Designing an antibody Fv against a Helicobacter tetratricopeptide repeat protein

The target is a tetratricopeptide repeat protein, or possibly one domain of it, from an unclassified Helicobacter.

Target sequence: MDKHLLASIYDIKGEKEKVVKICRNILDSNPKDKEAEETLRRIATKNIDISELNKDMYNFFIKANSKDELNELERWLIGN

Its site is a helical surface mixing charged and hydrophobic side chains. The binder is an antibody Fv, with its heavy chain (HC) and light chain (LC) each numbered sequentially. Residues without a chain label belong to the target.

Starting design: VH: EVQLVESGGGLVQPKGSLKLSCAASGFTFSDYEMNWVRQAPGKGLEWVARIDDKSFSYVTYYADSVKDRFTISRDDSQSMLYLQMNNLKTEDTAMYYCVRGLRAYWGQGTSVTVSS VL: DIQMTQSPASLSASVGETVTITCRASGNVLYLLAWFQQKQGKSPQLLVYNAYNLADGVPSRFSGSGSGTQYSLKINSLQPEDFGSYYCQHVLRAPSTFGGGTKLEIK

Folding the sequences together gives this model.
């Protein structure tokens, strides 16, 4: 079974530790595998407690990468 | 309760050999990658070797400083981890720790001294 | 290979203070970073895994933070039992290197 597919199946099942194990195994063989890297980043950011954030701010936080976007995120977090 | 108990350390001469063991209990050993980590006296921690679990075909990885001299192995039926150390050098002198990967637990260590 | 640079190498602080220890990686470790505490004469113990998650039994005054190449361990309201050495380790891929350590001394 394709390791990326297996990681996706465990991700859907909520088996985060298994997803991490599979992605690490991929990266041990191919350190530049971007799909495994993206999966690990996504899994790690789900550990942030988002009960205090709405979905739009969560998505903005994940994707924010310019000074203006980061400043907007900060203003939103302070206002809440 | 997770327990890792290392054994097999001792005093050995340079170019000698030594085999370390680690007995594991309190968790499903076959589900975990296992590591050896060492600490020279008064120094920091140095990762030595890793062996993957059964799901990843027990692939092994080594620090450059020990590659081709050390061999990590495991016996899942006995919940045992091993480190075969050959052609030992004085710089291999350290406390050797058995360490479970992913939410790590550490044993108490076994001391290896390589001296004439 | 990813190298870990830990700072400071040593730190003195009083009970009740807040301290921060930092690790910088030579490449992105994708939050796969652990923090360990080692008291004199003892084996290390896990404090934080996956950059943010406290290990079982670790007091809430410990917290991890960071992303990418820079991660921190924060100790709020320092207690006498927090004296010892602290190490970071990335576990992204082999070799899973450690930082050089931080010796925390309590005044």
């Amino acid at each position: 079974m394709d390791k990326h597919l297996l990681a996706s199946i465990y991700d859907i099942k909520g088996e985060k530790e298994k997803v991490v194990k599979i992605c690490r195994n991929i990266l041990d063989s191919n350190p530049k595998d971007k799909e495994a890297e993206e999966t690990l980043r996504r899994i790690a950011t789900k550990n942030i407690d988002i009960s205090e954030l709405n979905k739009d701010m969560y998505n903005f936080f994940i994707k924010a990468n310019s000074k203006d976007e980061l400043n907007e995120l900060e203003r939103w977090l302070i206002g809440n | 309760e997770v327990q890792l108990v290392e054994s097999g350390g001792g005093l050995v001469q340079p170019k000698g050999s030594l085999k370390l063991s680690c007995a594991a209990s309190g968790f499903t050993f076959s589900d975990y990658e296992m590591n050896w980590v060492r600490q020279a006296p008064g120094k920091g921690l140095e990762w030595v070797a890793r062996i993957d679990d059964k799901s990843f075909s027990y692939v092994t990885y080594y620090a450059d400083s020990v590659k081709d001299r050390f061999t990590i192995s495991r016996d899942d039926s006995q919940s045992m981890l091993y480190l075969q150390m050959n052609n030992l050098k004085t710089e291999d002198t350290a406390m050797y720790y058995c360490v479970r990967g992913l939410r790590a637990y550490w044993g108490q260590g076994t001391s290896v001294t390589v001296s004439s | 290979d990813i190298q870990m640079t830990q700072s400071p190498a040593s730190l003195s602080a009083s009970v009740g203070e807040t301290v921060t220890i930092t690790c910088r990686a030579s490449g992105n470790v994708l939050y796969l970073l652990a923090w360990f505490q080692q008291k004199q004469g003892k084996s290390p113990q896990l404090l934080v895994y996956n950059a943010y998650n406290l290990a079982d039994g670790v007091p809430s005054r410990f917290s991890g933070s960071g992303s990418g190449t820079q991660y921190s361990l924060k100790i709020n309201s320092l207690q006498p039992e927090d004296f010892g050495s602290y190490y970071c380790q990335h576990v992204l891929r082999a070799p899973s290197t450690f930082g050089g350590g931080t010796k925390l001394e309590i005044k």

Initially, HC Glu33, HC Asp53, HC Arg50 and HC Arg103 form salt bridges with Arg24, Lys21, Asp28 and Glu17, respectively, while LC loops cover Val20, Leu27, Leu40 and Ala44. All structures and outcomes here come from computation, not experiment. Each design is built from and compared with the best so far, called the reference.

1. HC Phe56Tyr, HC Leu102Val and LC Tyr31Glu together are predicted to be deleterious. In the reference, HC Phe56 lies against Lys21, Ile22 and Asn25, HC Leu102 against Lys21 and Arg24, and LC Tyr31 against Arg41 and Ala44. The variant cannot be placed reliably. Shortening one hydrophobic side chain and replacing a ring with a charge may cost packing, but no edit is isolated.

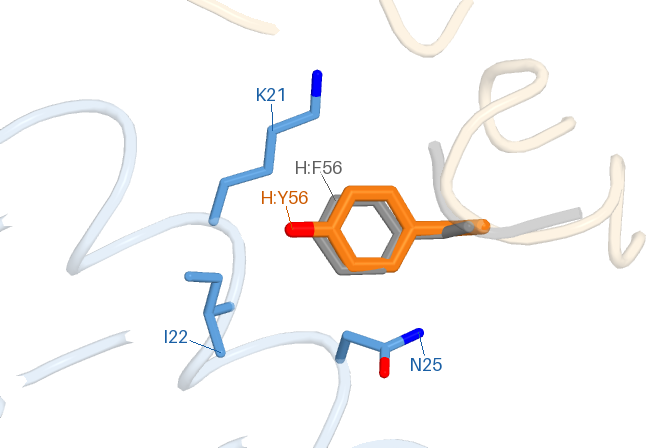
HC Phe56Tyr near Lys21, Ile22 and Asn25, with the old side chain gray, the new one orange and target residues blue. Only one of the repeated predictions is pictured each time, with dashes for its possible hydrogen bonds; the text goes by what most predictions agree on, which may be fewer bonds.

2. With HC Phe56Tyr and LC Val91Glu, the modelled interaction gets much stronger. HC Tyr56 retains Lys21 and Asn25, and LC Glu91 keeps the backbone hydrogen bond to Arg24. Elsewhere, HC Leu102 moves onto Glu17 and Val20, LC Tyr52 meets Ala44, and the HC loses contacts with Asp28. An acid may suit the neighborhood of Arg24, although no new salt bridge appears there and the credit cannot be divided. Both edits enter the reference.

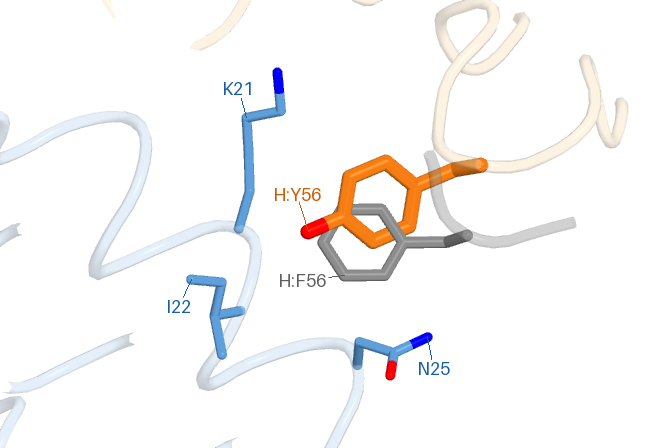
HC Phe56Tyr beside Lys21, Ile22 and Asn25.

3. Combining HC Glu33Gln, LC Tyr31Gln and LC Asn53Trp is predicted to destabilize the complex severely. No dependable pose emerges. Glutamine lacks the charge for HC Glu33's salt bridge to Arg24 and the ring that LC Tyr31 lays against Arg41 and Ala44. Tryptophan is unlikely to reproduce LC Asn53's hydrogen bonds to Lys16 and the Ala44 backbone. Any of these changes could matter.

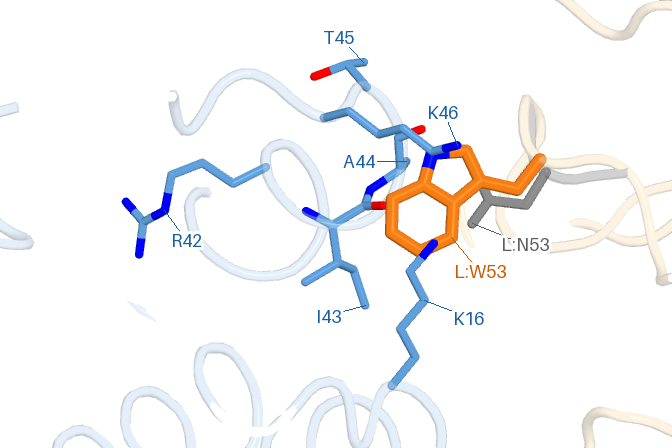
LC Asn53Trp laid onto the earlier pose, near Lys16, Ala44, Thr45 and Lys46.

4. LC Leu32Phe with LC Asn50Arg makes the modelled interaction much weaker. LC Leu32 normally nestles among Val20, Arg24 and Leu40, and LC Asn50 touches Ala44. The variant's position is uncertain, so explanations are tentative: phenylalanine may crowd the leucine's space, and arginine brings positive charge toward Lys16.

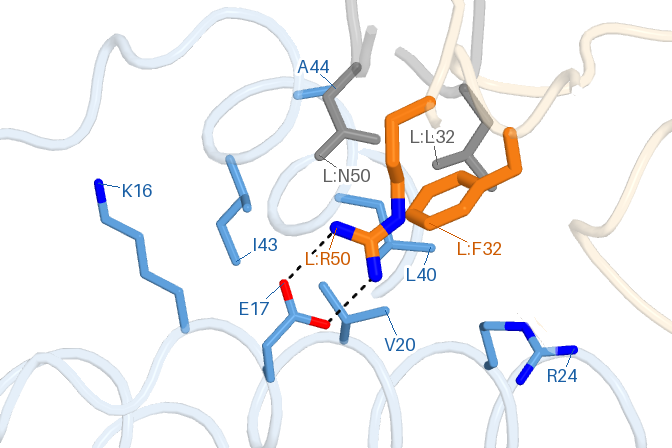
LC Leu32Phe and LC Asn50Arg with Lys16, Val20, Arg24, Leu40 and Ala44.

5. The pair HC Tyr56Met and HC Arg103Tyr is predicted to be deleterious. HC Met56 keeps Lys21 and Asn25 and adds Ile22, while HC Tyr103 hydrogen-bonds to Glu17, where the arginine had no steady contact. However, the pose shifts, taking HC Leu102 off Glu17 and Val20 and LC Tyr31 off Arg41. These losses may outweigh the local gains.

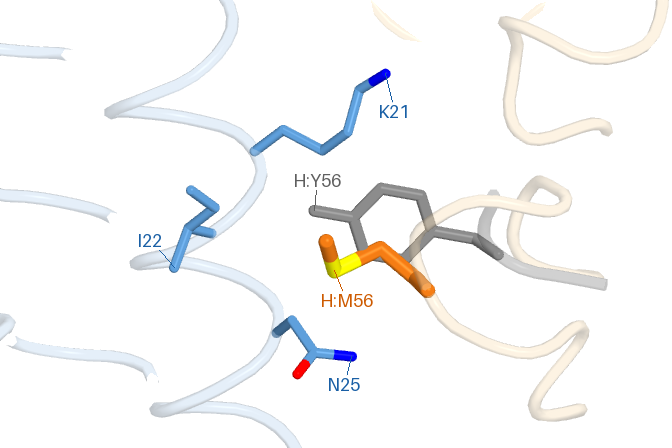
HC Tyr56Met against Lys21, Ile22 and Asn25.

6. The modelled interaction gets weaker with LC Leu32Ser and LC Leu92Ile. LC Ser32 hydrogen-bonds to Arg24 but gives up the leucine's hydrophobic contacts with Val20 and Leu40. LC Ile92, like its predecessor, only grazes the target. HC Glu33 also loses its salt bridge to Arg24. New polar contacts, including some to Glu17, apparently fail to compensate.

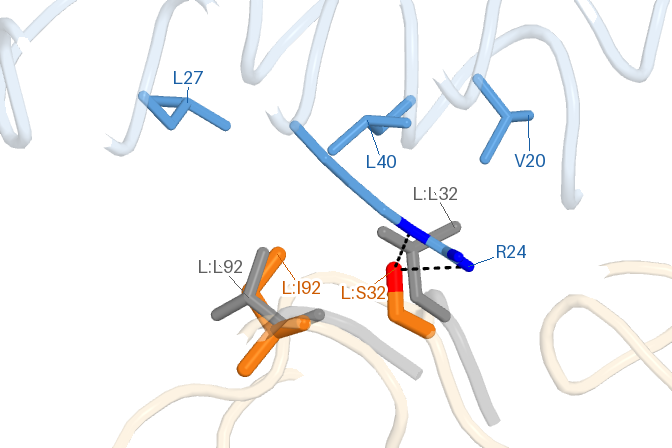
LC Leu32Ser and LC Leu92Ile among Val20, Arg24, Leu27 and Leu40.

7. HC Tyr56Lys, LC Leu30Ala and LC Tyr52Trp are predicted to be strongly deleterious as a set. HC Lys56 loses the tyrosine's contact with Lys21, a like charge, and only brushes Asn25. LC Ala30 keeps Glu37 but no longer reaches Leu27 or Leu40. LC Trp52 covers Ala44 and Thr45 just as tyrosine did. The lost packing at the first two positions is a plausible cause.

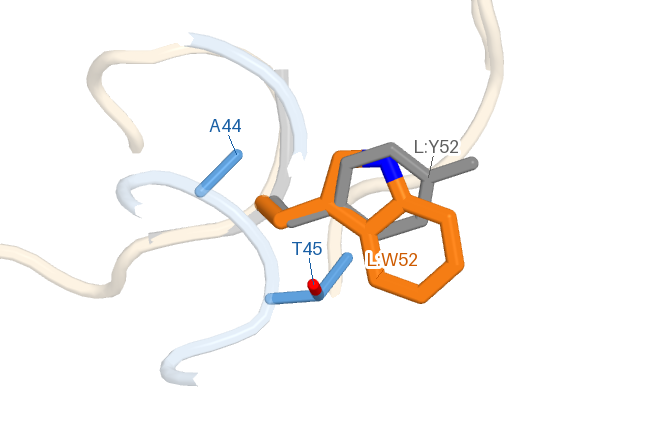
LC Tyr52Trp near Ala44 and Thr45, with the old binder laid onto the new pose.

8. On its own, LC Tyr52Ser is predicted to stabilize the complex. The ring that rested on Ala44 and Thr45 gives way to a small hydroxyl side chain, and LC Ser52 takes over from LC Asn53 in hydrogen-bonding to the Ala44 backbone. Across the interface, HC Ser55 now meets Arg75, and HC Tyr56 hydrogen-bonds to Glu74 and the Ile22 backbone. Removing bulk may let the Fv settle against this further helix. The edit joins the reference.

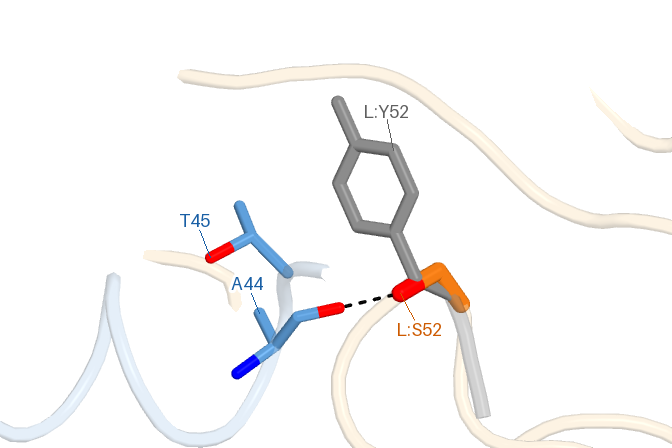
LC Tyr52Ser near Ala44 and Thr45, with the old binder laid onto the new pose.

9. Introducing HC Lys54Asp and LC Leu30Ser greatly weakens the modelled interaction. HC Lys54 lay along Arg75 despite their like charges, whereas the shorter aspartate finds no stable partner. LC Ser30 retains Glu37 but loses Leu40. The contact between HC Ser55 and Arg75 disappears, as do HC Tyr56's hydrogen bonds. An opposite charge seems of little use without the reach to engage its partner.

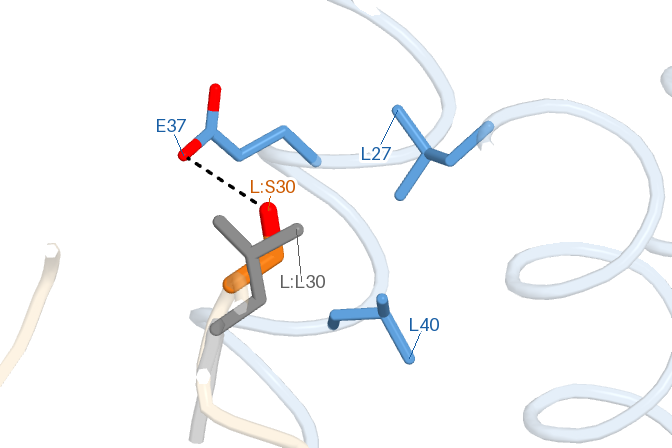
LC Leu30Ser facing Leu27, Glu37 and Leu40.

10. HC Tyr56Phe, LC Tyr31Phe and LC Ser52Asn are together predicted to destabilize the complex greatly. The variant has no trustworthy placement. Each edit removes a hydroxyl, from HC Tyr56, which bonded to Glu74 and the Ile22 backbone, from LC Ser52, which bonded to the Ala44 backbone, and from LC Tyr31, beside Arg41. Lost hydrogen bonds are a reasonable but unconfirmed explanation.

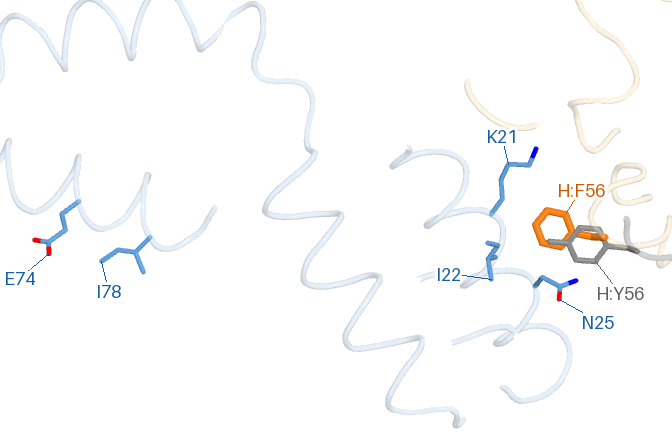
HC Tyr56Phe with Lys21, Ile22, Asn25, Glu74 and Ile78.

11. The single edit HC Ser55Ile is predicted to be neutral. Isoleucine preserves the serine's contacts with Glu74 and Arg75 and extends to Ile78, but HC Tyr56 loses its hydrogen bond to Glu74. Gain and loss may cancel, and the reference keeps serine.

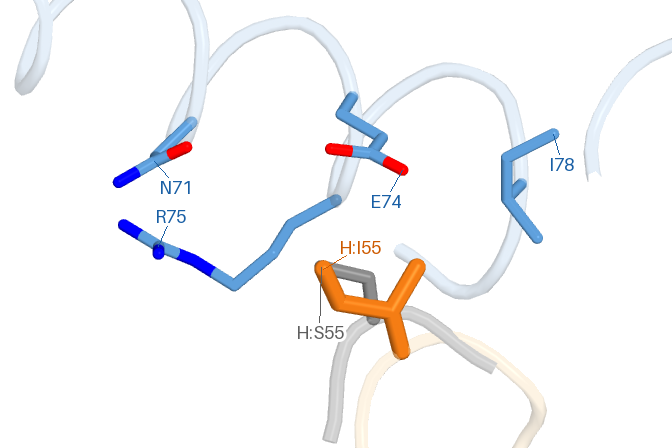
HC Ser55Ile beside Asn71, Glu74, Arg75 and Ile78.

12. With HC Leu102His and LC Leu32Ile, the modelled interaction becomes far weaker. HC Leu102 lay across Glu17, Val20 and Lys21, but the more polar histidine only skims Glu17. LC Ile32 holds Val20 and Leu40 yet loses Arg24. The pose shifts, restoring HC contacts with Asp28 while breaking ones with Glu74 and Arg75. Leucine's shape may matter at either position or both.

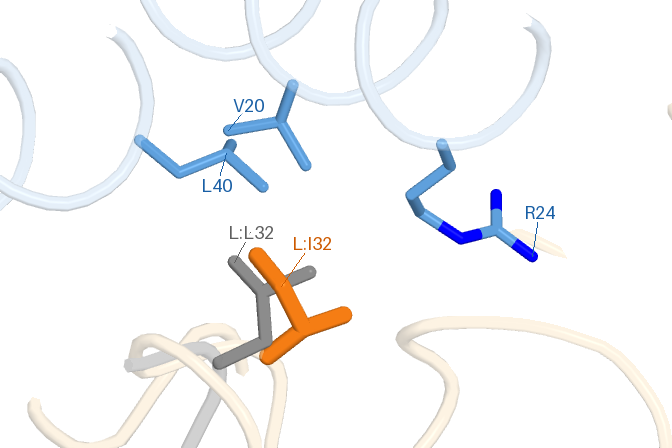
LC Leu32Ile among Val20, Arg24 and Leu40.

13. LC Leu30Val alone is predicted to be strongly deleterious. Valine still touches Glu37 and Leu40 and even adds Arg41, so local contacts do not explain the result. The visible losses are distant: HC Ser55 leaves Arg75, and HC Tyr56 loses its hydrogen bonds. Since alanine and serine at LC position 30 also appear in poorer designs, leucine's length may help set the angle of the whole Fv.

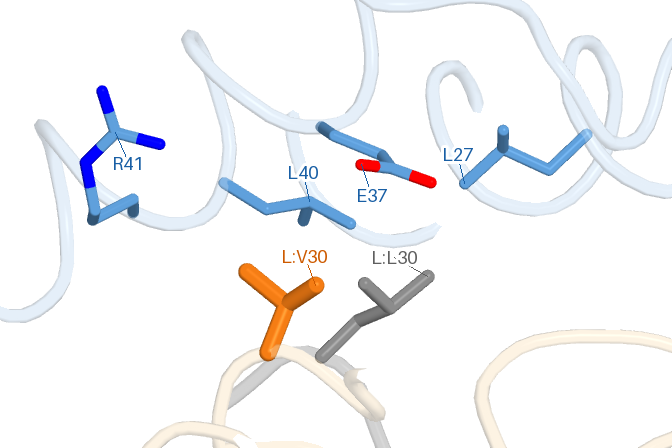
LC Leu30Val near Leu27, Glu37, Leu40 and Arg41.

14. A large predicted destabilization follows HC Arg50Gly and LC Leu32Tyr. No reliable pose is found. Glycine removes a positive charge close to Arg24, which might help, but could also leave a cavity. Tyrosine, like phenylalanine earlier, may be too bulky for LC Leu32's place among Val20, Arg24 and Leu40.

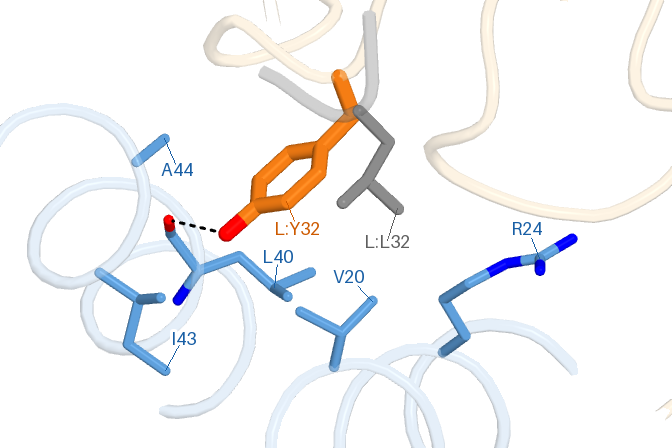
LC Leu32Tyr with Val20, Arg24, Leu40, Ile43 and Ala44.

15. HC Tyr56Trp, LC Tyr31Ile and LC Leu92Ala leave the modelled interaction much weaker. Again the binder cannot be positioned with confidence. Tryptophan lacks the hydroxyl that HC Tyr56 offered Glu74 and the Ile22 backbone, and isoleucine lacks the flat face that LC Tyr31 presented to Arg41 and Ala44. LC Leu92 made only a glancing contact with Arg24, so its replacement seems a less likely cause.

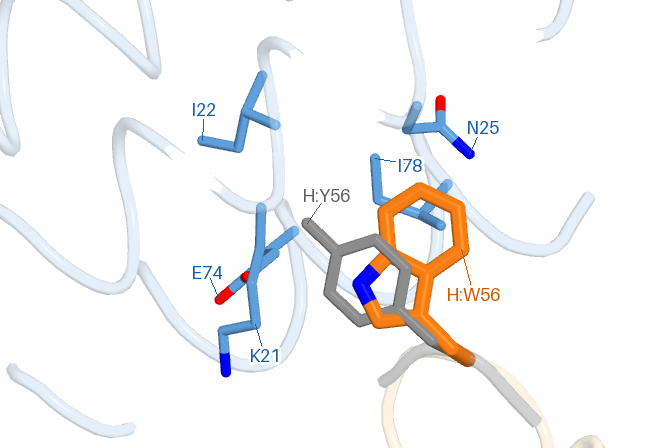
HC Tyr56Trp laid onto the earlier pose, near Lys21, Ile22, Asn25, Glu74 and Ile78.

16. HC Arg50Tyr, HC Arg103Tyr and LC Asn50Trp together are predicted to be beneficial. LC Trp50 spreads over Lys16, Glu17, Val20, Ile43 and Ala44, a patch the asparagine hardly reached. HC Tyr50 removes the like charge beside Arg24, while HC Tyr103 gives up a salt bridge to Glu17, and both touch the target only lightly. HC Tyr32 now hydrogen-bonds to Glu17, and HC Glu33 and HC Asp52 gain salt bridges to Lys21. Fuller packing and less repulsion may both contribute, though no edit is isolated. All three are kept.

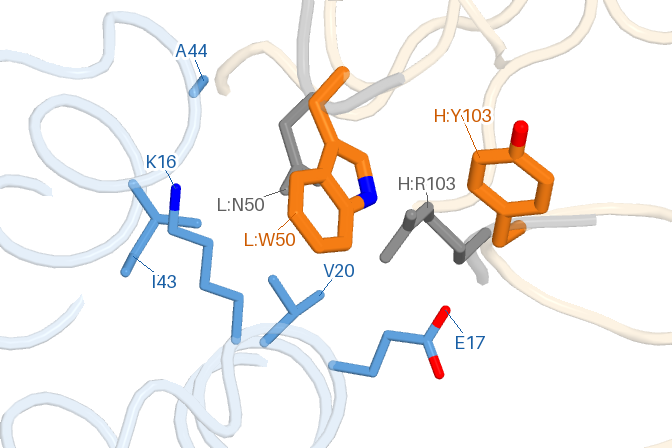
LC Asn50Trp and HC Arg103Tyr with Lys16, Glu17, Val20, Ile43 and Ala44.

Design 16 is the best overall, with a confidently modelled interface and a predicted interaction far stronger than the starting one. It carries HC Arg50Tyr, HC Phe56Tyr, HC Arg103Tyr, LC Asn50Trp, LC Tyr52Ser and LC Val91Glu.

Final design: VH: EVQLVESGGGLVQPKGSLKLSCAASGFTFSDYEMNWVRQAPGKGLEWVAYIDDKSYSYVTYYADSVKDRFTISRDDSQSMLYLQMNNLKTEDTAMYYCVRGLYAYWGQGTSVTVSS VL: DIQMTQSPASLSASVGETVTITCRASGNVLYLLAWFQQKQGKSPQLLVYWASNLADGVPSRFSGSGSGTQYSLKINSLQPEDFGSYYCQHELRAPSTFGGGTKLEIK

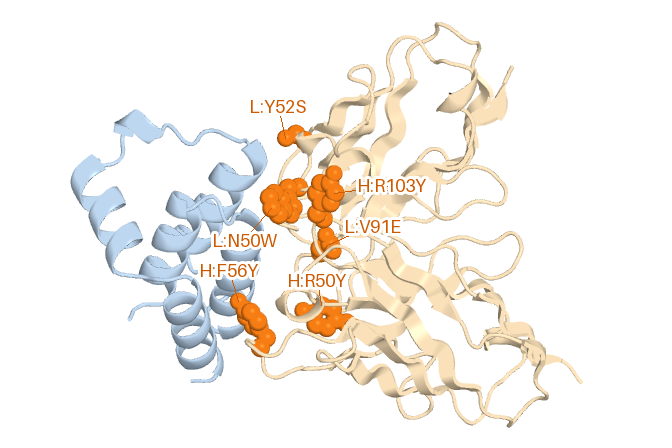
The whole final complex, with the target pale blue, the binder pale orange and side chains that differ from the start as orange spheres.

The predictions favor a binder that meets Lys21 and Arg24 with acids, as HC Glu33, HC Asp52 and HC Asp53 do, and covers the hydrophobic surface nearby. LC Leu30 and LC Leu32 share Leu40, HC Leu102 lies across Glu17 and Lys21, LC Tyr31 covers Arg41 and Ala44, and LC Trp50 offers a broad ring to Val20 and Ile43. They also favor well-placed hydroxyls: a small one, LC Ser52, at the Ala44 backbone, and an aromatic one, HC Tyr56, at the Ile22 backbone. HC Lys54 and HC Ser55 extend the interface to Arg75, with isoleucine tolerated at HC position 55.

The predictions argue against shortening LC Leu30 or keeping a bulky ring at LC position 52, each supported by a single edit. More tentatively, because the edits came in groups, they discourage replacing LC Tyr31, LC Leu32, HC Tyr56 or HC Leu102, neutralizing HC Glu33, and placing positive charge beside Lys16, Lys21 or Arg24. Throughout, they favor side chains that preserve the fit of both chains over those that merely add a local contact.